Mutating an antibody against a pentapeptide repeat-containing protein

The target is a pentapeptide repeat-containing protein from Sphingomonas sp. ID1715, its residues written without a prefix: MALALGGKAARDEWSASRQGWITNGEPRVELESLAFSGEDLRGFDFSRCRFNHCEFKSCDLRDVDFSQSIFRDCDLSGSNIKGASFYLADLAHDKNVLVGLRFDQTTNMELN

The starting antibody Fv has heavy (H:) and light (L:) chains, each numbered sequentially: VH: EVQLVESGGGLIQPGGSLRLSCAASGLTLSDYDMSWVRQAPGKGLEWVSVIYTDGDTDYADSVKGRFTISRDNSKNTLYLQMNSLRAEDTAVYYCARLHDEKYSWGQGTLVTVSS VL: DIQMTQSPSSLSASVGDRVTITCQASQDIFNYLNWYQQKPGKAPKLLIYDASKLQTGVPSRFSGSGSGTDFTFTISSLQPEDIATYYCQQTFISPMTFGQGTRLEIK

The two are predicted to dock like this:
Amino acid sequence: MALALGGKAARDEWSASRQGWITNGEPRVELESLAFSGEDLRGFDFSRCRFNHCEFKSCDLRDVDFSQSIFRDCDLSGSNIKGASFYLADLAHDKNVLVGLRFDQTTNMELN
Amino acid sequence: EVQLVESGGGLIQPGGSLRLSCAASGLTLSDYDMSWVRQAPGKGLEWVSVIYTDGDTDYADSVKGRFTISRDNSKNTLYLQMNSLRAEDTAVYYCARLHDEKYSWGQGTLVTVSS
Amino acid sequence: DIQMTQSPSSLSASVGDRVTITCQASQDIFNYLNWYQQKPGKAPKLLIYDASKLQTGVPSRFSGSGSGTDFTFTISSLQPEDIATYYCQQTFISPMTFGQGTRLEIK
């Protein structure tokens, strides 16, 4: 799956694609070895995804929906997650790196 | 290989100003969140300020409005401008870089604020 | 900000003793906790990172355990050179705050 990085148009296109997946009962979208580091991903619908070996270092992840997503061997270090949702997300994988996150009470960290 | 060297400390009277510098080698400062951490004599470590890779900053409540963190990417140098200094600002000041889940520390520079 | 509380504030022990220091976080920080040793006049030295991983060159008598909000640092057999102040630091959320420290002395 090719993912256009950044921008409102890329976000809207991705989100529309996601609704088709959810409606058809598709399994979690598998995202493998993607490097987003330094990117502006604000407001993306990354709910119900499985991220394998992905990098989100020092990203702008404000208002991203990561709810119900699974992270395996992913690096989110230094990222801004204010307003983002990790509701029921699985961050427990021992190779994940979640260091130095920028986060406040608007961030939903009610994990699975 | 990576080195952080603080300088600019010294003796100053209350109400005075100092600018601390942290020269970095073996790394590009703008690629990392950079922090100042201080330690008053005989006391614990206290976070002071951070500058993020996007240039945004944050400060401990005890220094807000008096201290300004900045960096000069062309000199690969981190700064802490300290104004309206008080006796409780007396401390060794360290610069620190977050990398690979760890802080890398400089050796510190002493600031003494005394009447 | 995440508040880190160490216990005890100070302790004395004899060479050969098992020493335990605890650190409690004000919210879940998973395993993102470091332990430092600081000797007088020196910068802090990292001993343990990610709650339990031993930093290169650190003697194996030092260990760490815990996750979530409750963490433990252990020296299995205290040596004279272990006189220092020990600090925990959470690395999960910026700013990466420190415990108040535990001063360790030899009887």

None of these binders has been made or tested, so every structure and binding effect is a prediction.

1. What does serine in place of L:Phe92 do to the starting design? Result: the modelled interaction gets much weaker. In CDR-L3, the phenylalanine packs against the target's Leu98 and Leu101 while its backbone hydrogen-bonds to the backbone of Gly100 and Leu101. The serine design has no reliable pose, but a small polar group probably cannot replace a ring among leucines. The starting design remains the running best.

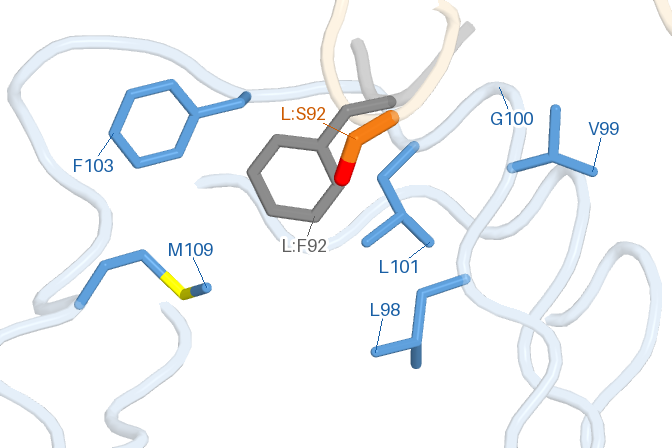
Serine in place of L:Phe92 near Leu98, Gly100 and Leu101, with the old side chain gray, the new one orange and target residues blue. Throughout, dashed lines are the polar contacts of just the one model drawn; the text goes by what most predictions agree on, which may be fewer bonds.

2. How does lysine in place of L:Asn31 fare? Result: it is predicted to stabilize the complex greatly. This CDR-L1 asparagine has no consistent partner on the target, whereas the lysine hydrogen-bonds to the backbone of Asp94. Its longer reach and charged amino group plausibly suit a backbone carbonyl there. This design becomes the running best.

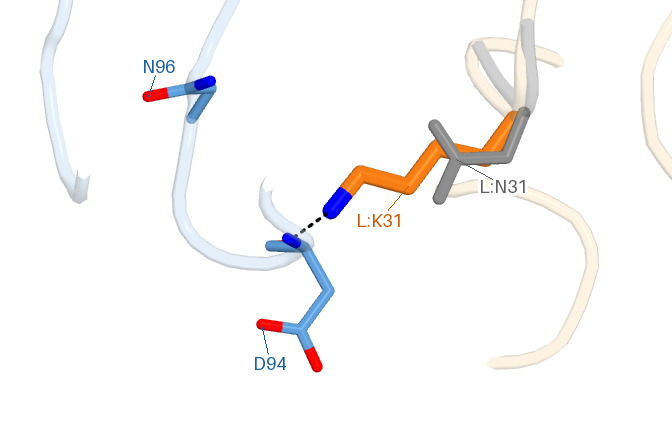
Lysine in place of L:Asn31, with Asp94 and Asn96.

3. What about glutamate in place of H:Thr53, with phenylalanine in place of H:Glu101? Result: the pair is expected to hurt badly. In CDR-H2, the threonine grazes Ser58, and its replacement makes no lasting contact. In CDR-H3, the new ring keeps Val99 and exchanges Val97 for Ser77, Gly78 and Gly100. Other contacts appear, including a salt bridge from H:Asp58 to Lys82, but H:Leu98 loses Val99. The bulky ring may crowd its neighbour, though neither mutation can be blamed alone. Both are dropped.

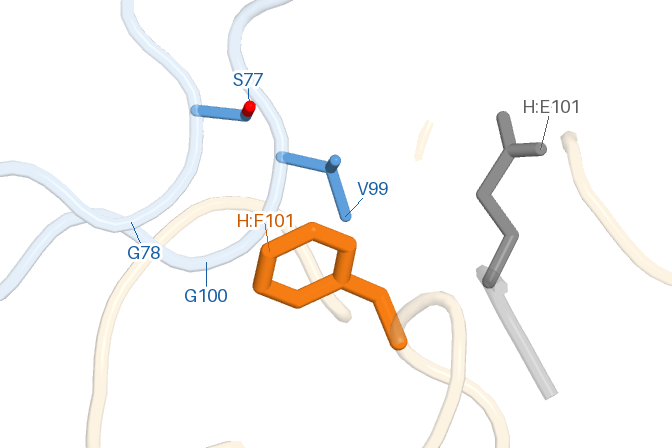
Phenylalanine in place of H:Glu101 near Ser77, Gly78, Val99 and Gly100, with the old binder laid onto the new pose.

4. What follows from threonine in place of H:Tyr52 and glycine in place of H:Asp54? Result: they are predicted to destabilize the complex severely. Both original CDR-H2 residues hold Arg102, the tyrosine by packing and the aspartate by a salt bridge. The new pose is too uncertain to read, but removing both a ring and a negative charge likely leaves the arginine poorly held. The running best stands.

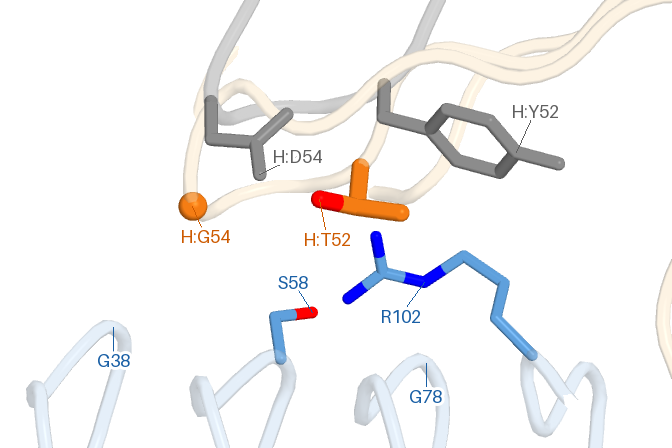
Threonine in place of H:Tyr52 and glycine in place of H:Asp54, with Ser58, Gly78 and Arg102.

5. What happens with glutamate in place of H:Asp56 and tryptophan in place of H:Leu98? Result: the modelled interaction gets weaker. The longer acid keeps the salt bridge to Arg102 and adds one to Lys82, and the tryptophan packs against Val99 as the leucine does. These contacts do not explain the decline, and an extra salt bridge evidently guarantees nothing. Neither mutation is kept.

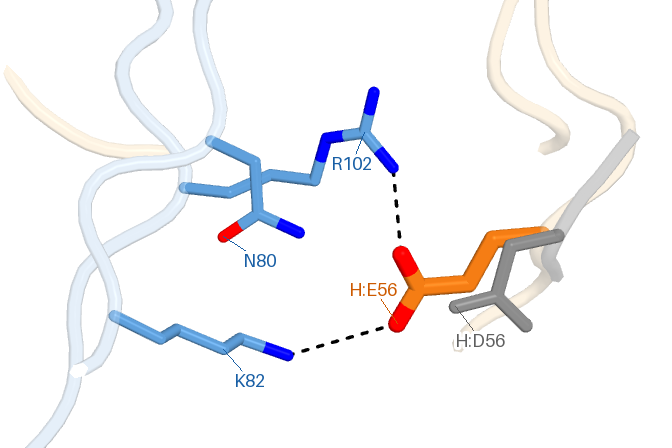
Glutamate in place of H:Asp56, with Asn80, Lys82 and Arg102.

6. How do histidine in place of H:Tyr52 and tryptophan in place of L:Phe92 perform? Result: together they are expected to hurt a great deal, and both are discarded. The original rings rest against Arg102 and against Leu98 and Leu101, respectively, and no dependable pose emerges with their replacements. Histidine is smaller than tyrosine and tryptophan larger than phenylalanine, so being aromatic may not be enough at one or both sites.

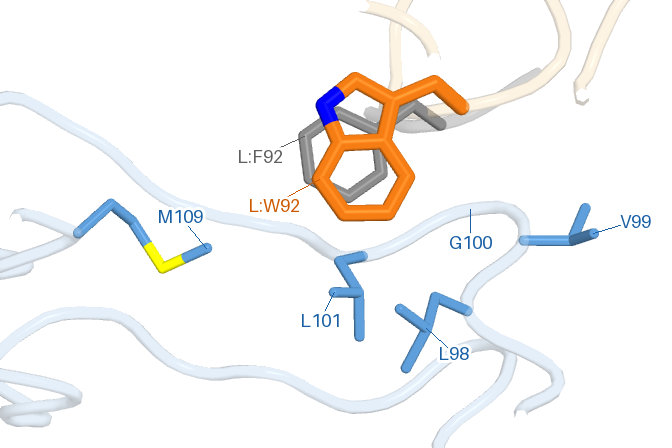
Tryptophan in place of L:Phe92, with Leu98, Val99, Gly100, Leu101 and Met109.

7. What does threonine in place of L:Ser94 bring? Result: it is predicted to destabilize the complex. The threonine preserves serine's backbone hydrogen bond with Leu101, adds another bond to that residue's backbone and packs against Gly100. The added contacts leave the loss unexplained, though a branched side chain might sit awkwardly where two backbones meet. Serine stays.

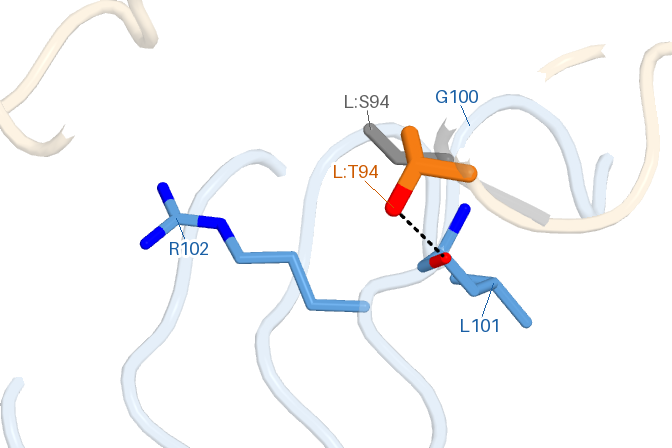
Threonine in place of L:Ser94, with Gly100, Leu101 and Arg102.

8. What is the effect of arginine in place of L:Tyr32? Result: the modelled interaction gets far weaker. This CDR-L1 tyrosine hydrogen-bonds to the backbone of Asn96 and Leu98 and packs against Leu98 and Val99. Arginine retains only the Asn96 bond and the Leu98 packing. L:Phe30 picks up Leu98, but L:Lys31 loses its bond to Asp94. A charged side chain probably suits this nonpolar patch poorly and may disturb the adjacent lysine. The mutation is set aside.

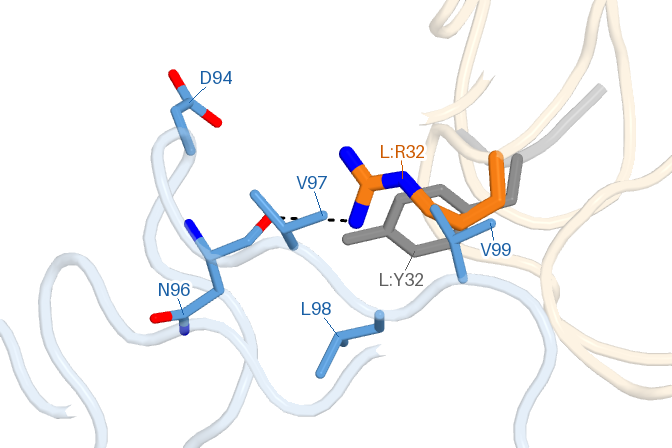
Arginine in place of L:Tyr32, with Asp94, Asn96, Leu98 and Val99.

9. And glycine in place of L:Ser94? Result: this is expected to hurt, so serine is retained. The backbone hydrogen bond with Leu101 survives, and the contacts offer no clear cause. Glycine may make the loop too flexible; with threonine also unfavorable, serine's small, unbranched side chain seems to fit best.

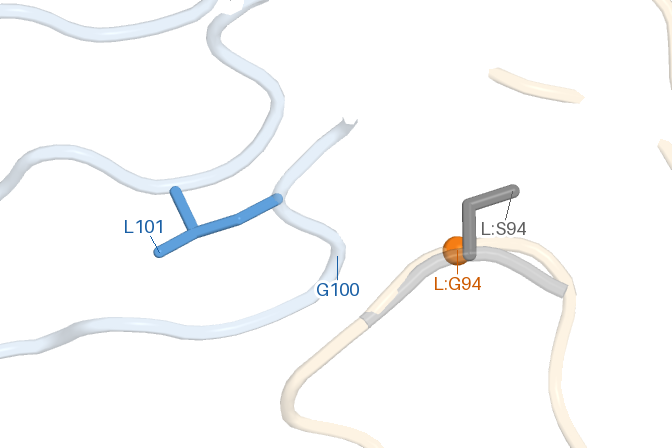
Glycine in place of L:Ser94, with Gly100 and Leu101.

10. What comes of histidine in place of L:Phe30 and alanine in place of L:Ser94? Result: a large destabilization of the complex is predicted. The CDR-L1 phenylalanine packs against Leu111, which the more polar histidine only brushes. Alanine keeps the backbone bond with Leu101. Lost hydrophobic packing is a plausible cause, but the other replacements for L:Ser94 cost something too, so both mutations may contribute. Neither goes forward.

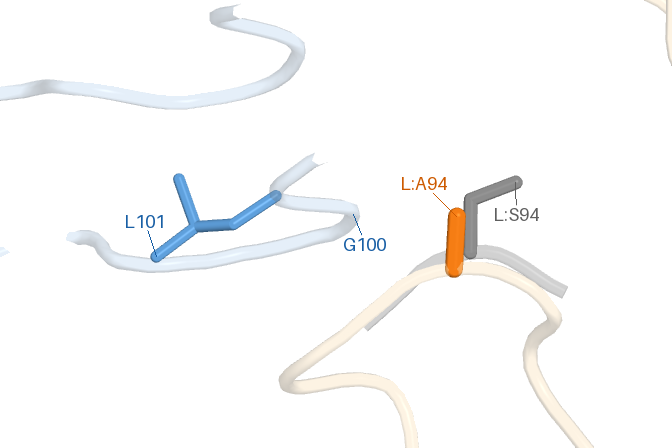
Alanine in place of L:Ser94, with Gly100 and Leu101.

11. How does the design respond to threonine in place of H:Asp33 and isoleucine in place of H:Leu98? Result: the modelled interaction weakens sharply. The CDR-H1 aspartate lightly touches Gly78 and Gly100, the leucine packs against Val99, and neither replacement holds a stable contact. H:Glu101 also loses Val99, although L:Met96 gains it. Isoleucine branches closer to the backbone and may fail to reach the valine, but its share of the loss is unknown. The running best is unchanged.

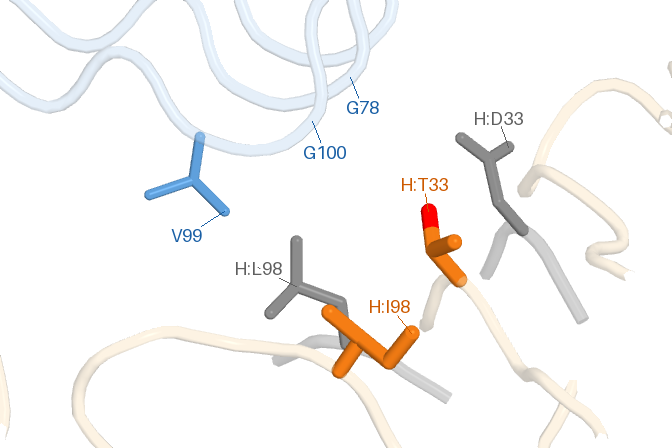
Isoleucine in place of H:Leu98 and threonine in place of H:Asp33, with Gly78, Val99 and Gly100.

12. What do glutamate in place of H:Asp58 and methionine in place of L:Ile93 do? Result: they are expected to help. The CDR-H2 aspartate has no regular contact, while the longer glutamate just reaches Lys82. Methionine packs against Phe103 as isoleucine does, and L:Phe92 now joins it, though H:Glu101 loses Val99. Closer charge pairing or a more flexible fit around Phe103 could be responsible. Both mutations enter the running best.

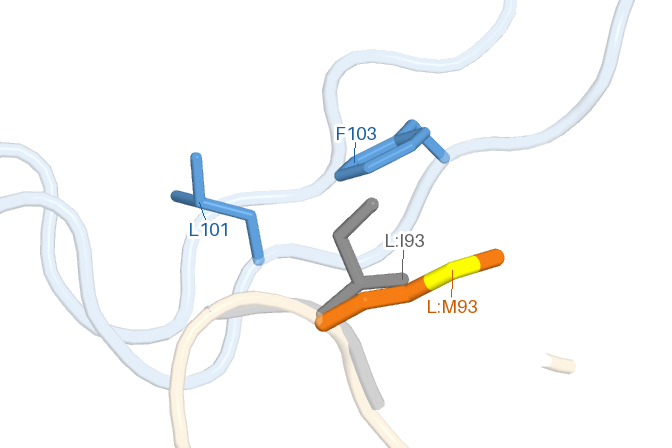
Methionine in place of L:Ile93, with Leu101 and Phe103.

13. What about asparagine in place of H:Asp54, with arginine in place of L:Tyr32? Result: they are predicted to destabilize the complex heavily, and no trustworthy pose is found. Neutral asparagine cannot form the aspartate's salt bridge to Arg102, and the tyrosine that covers Leu98 and Val99 is gone. That arginine is already very unfavorable alone in design 8, so the asparagine's own cost is unclear. Both are left behind.

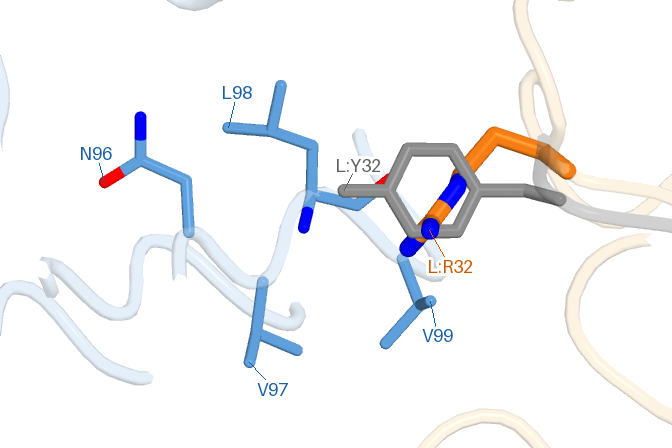
Arginine in place of L:Tyr32 near Asn96, Val97, Leu98 and Val99, with the variant laid onto the earlier design's pose.

14. What happens with glutamine in place of H:His99 and glutamate in place of L:Pro95? Result: the modelled interaction gets stronger. Neither position, in CDR-H3 and CDR-L3 respectively, keeps steady contact with the target before or after, but H:Glu101 regains its packing on Val99. The benefit may be indirect, through the shape of the loops, and cannot be assigned to either mutation. This is the new running best.

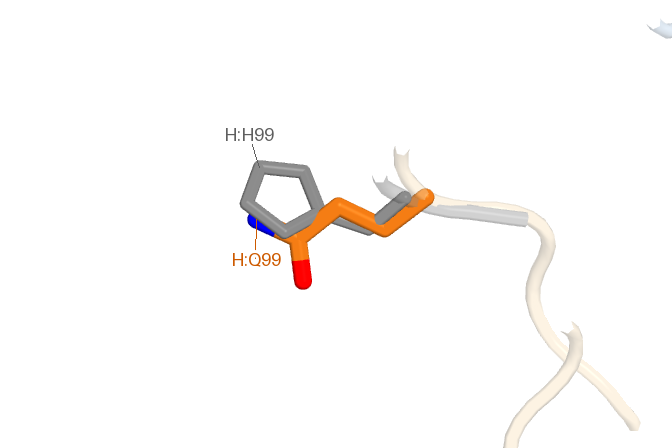
Glutamine in place of H:His99, with no target residue close enough to be drawn.

15. How does leucine in place of L:Tyr32 fare? Result: the modelled interaction stays about the same. Leucine gives up both hydrogen bonds to the target backbone but still packs against Leu98 and Val99, and L:Phe30 gains contact with Leu91. Set beside the arginine in design 8, this suggests that nonpolar cover matters more here than the hydrogen bonds. The running best keeps its tyrosine.

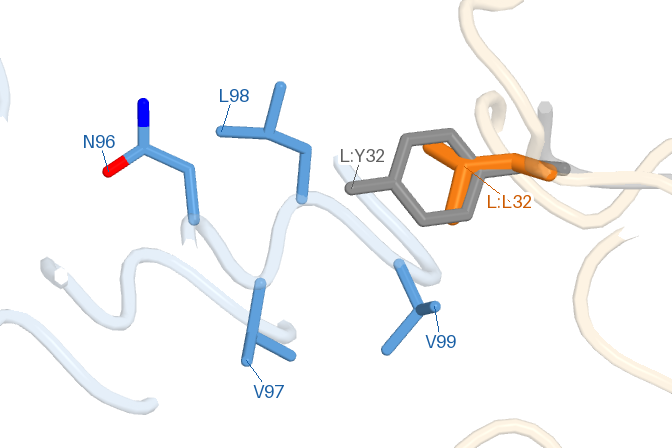
Leucine in place of L:Tyr32, with Asn96, Val97, Leu98 and Val99.

Design 14 is the overall best, carrying L:Lys31, L:Met93, L:Glu95, H:Glu58 and H:Gln99. It has a confidently modelled interface and is predicted to bind far more strongly than the starting design.

Its sequence is: VH: EVQLVESGGGLIQPGGSLRLSCAASGLTLSDYDMSWVRQAPGKGLEWVSVIYTDGDTEYADSVKGRFTISRDNSKNTLYLQMNSLRAEDTAVYYCARLQDEKYSWGQGTLVTVSS VL: DIQMTQSPSSLSASVGDRVTITCQASQDIFKYLNWYQQKPGKAPKLLIYDASKLQTGVPSRFSGSGSGTDFTFTISSLQPEDIATYYCQQTFMSEMTFGQGTRLEIK

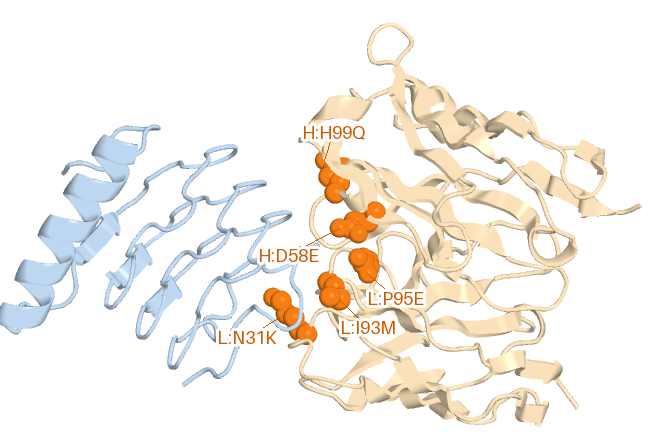
The whole final complex, with the target pale blue, the binder pale orange and the side chains that differ from the start as orange spheres.

So what does this target want? The predictions favor nonpolar cover over its loop residues: L:Phe92 on Leu98, Leu101 and Phe103, L:Met93 on Phe103, L:Phe30 on Leu98 and Leu111, H:Leu98 on Val99, and tyrosine or leucine at L:32 over Leu98 and Val99. They also favor pairing with its backbone, where L:Thr91, L:Phe92 and L:Ser94 bond to Gly100 and Leu101, and the long, positive L:Lys31 reaches Asp94. Its basic residues appear to want a ring and acids: H:Tyr52, H:Asp54 and H:Asp56 hold Arg102, and H:Glu58 forms a salt bridge with Lys82 in the final model. H:Gln99 and L:Glu95 are favored as a pair, without direct contact.

The predictions argue against serine at L:92, arginine at L:32, and threonine or glycine at L:94. On the weaker evidence of paired mutations, they also discourage stripping Arg102 of its partners, changing the rings at L:30, L:92 or H:52, and replacing H:Leu98 or H:Glu101.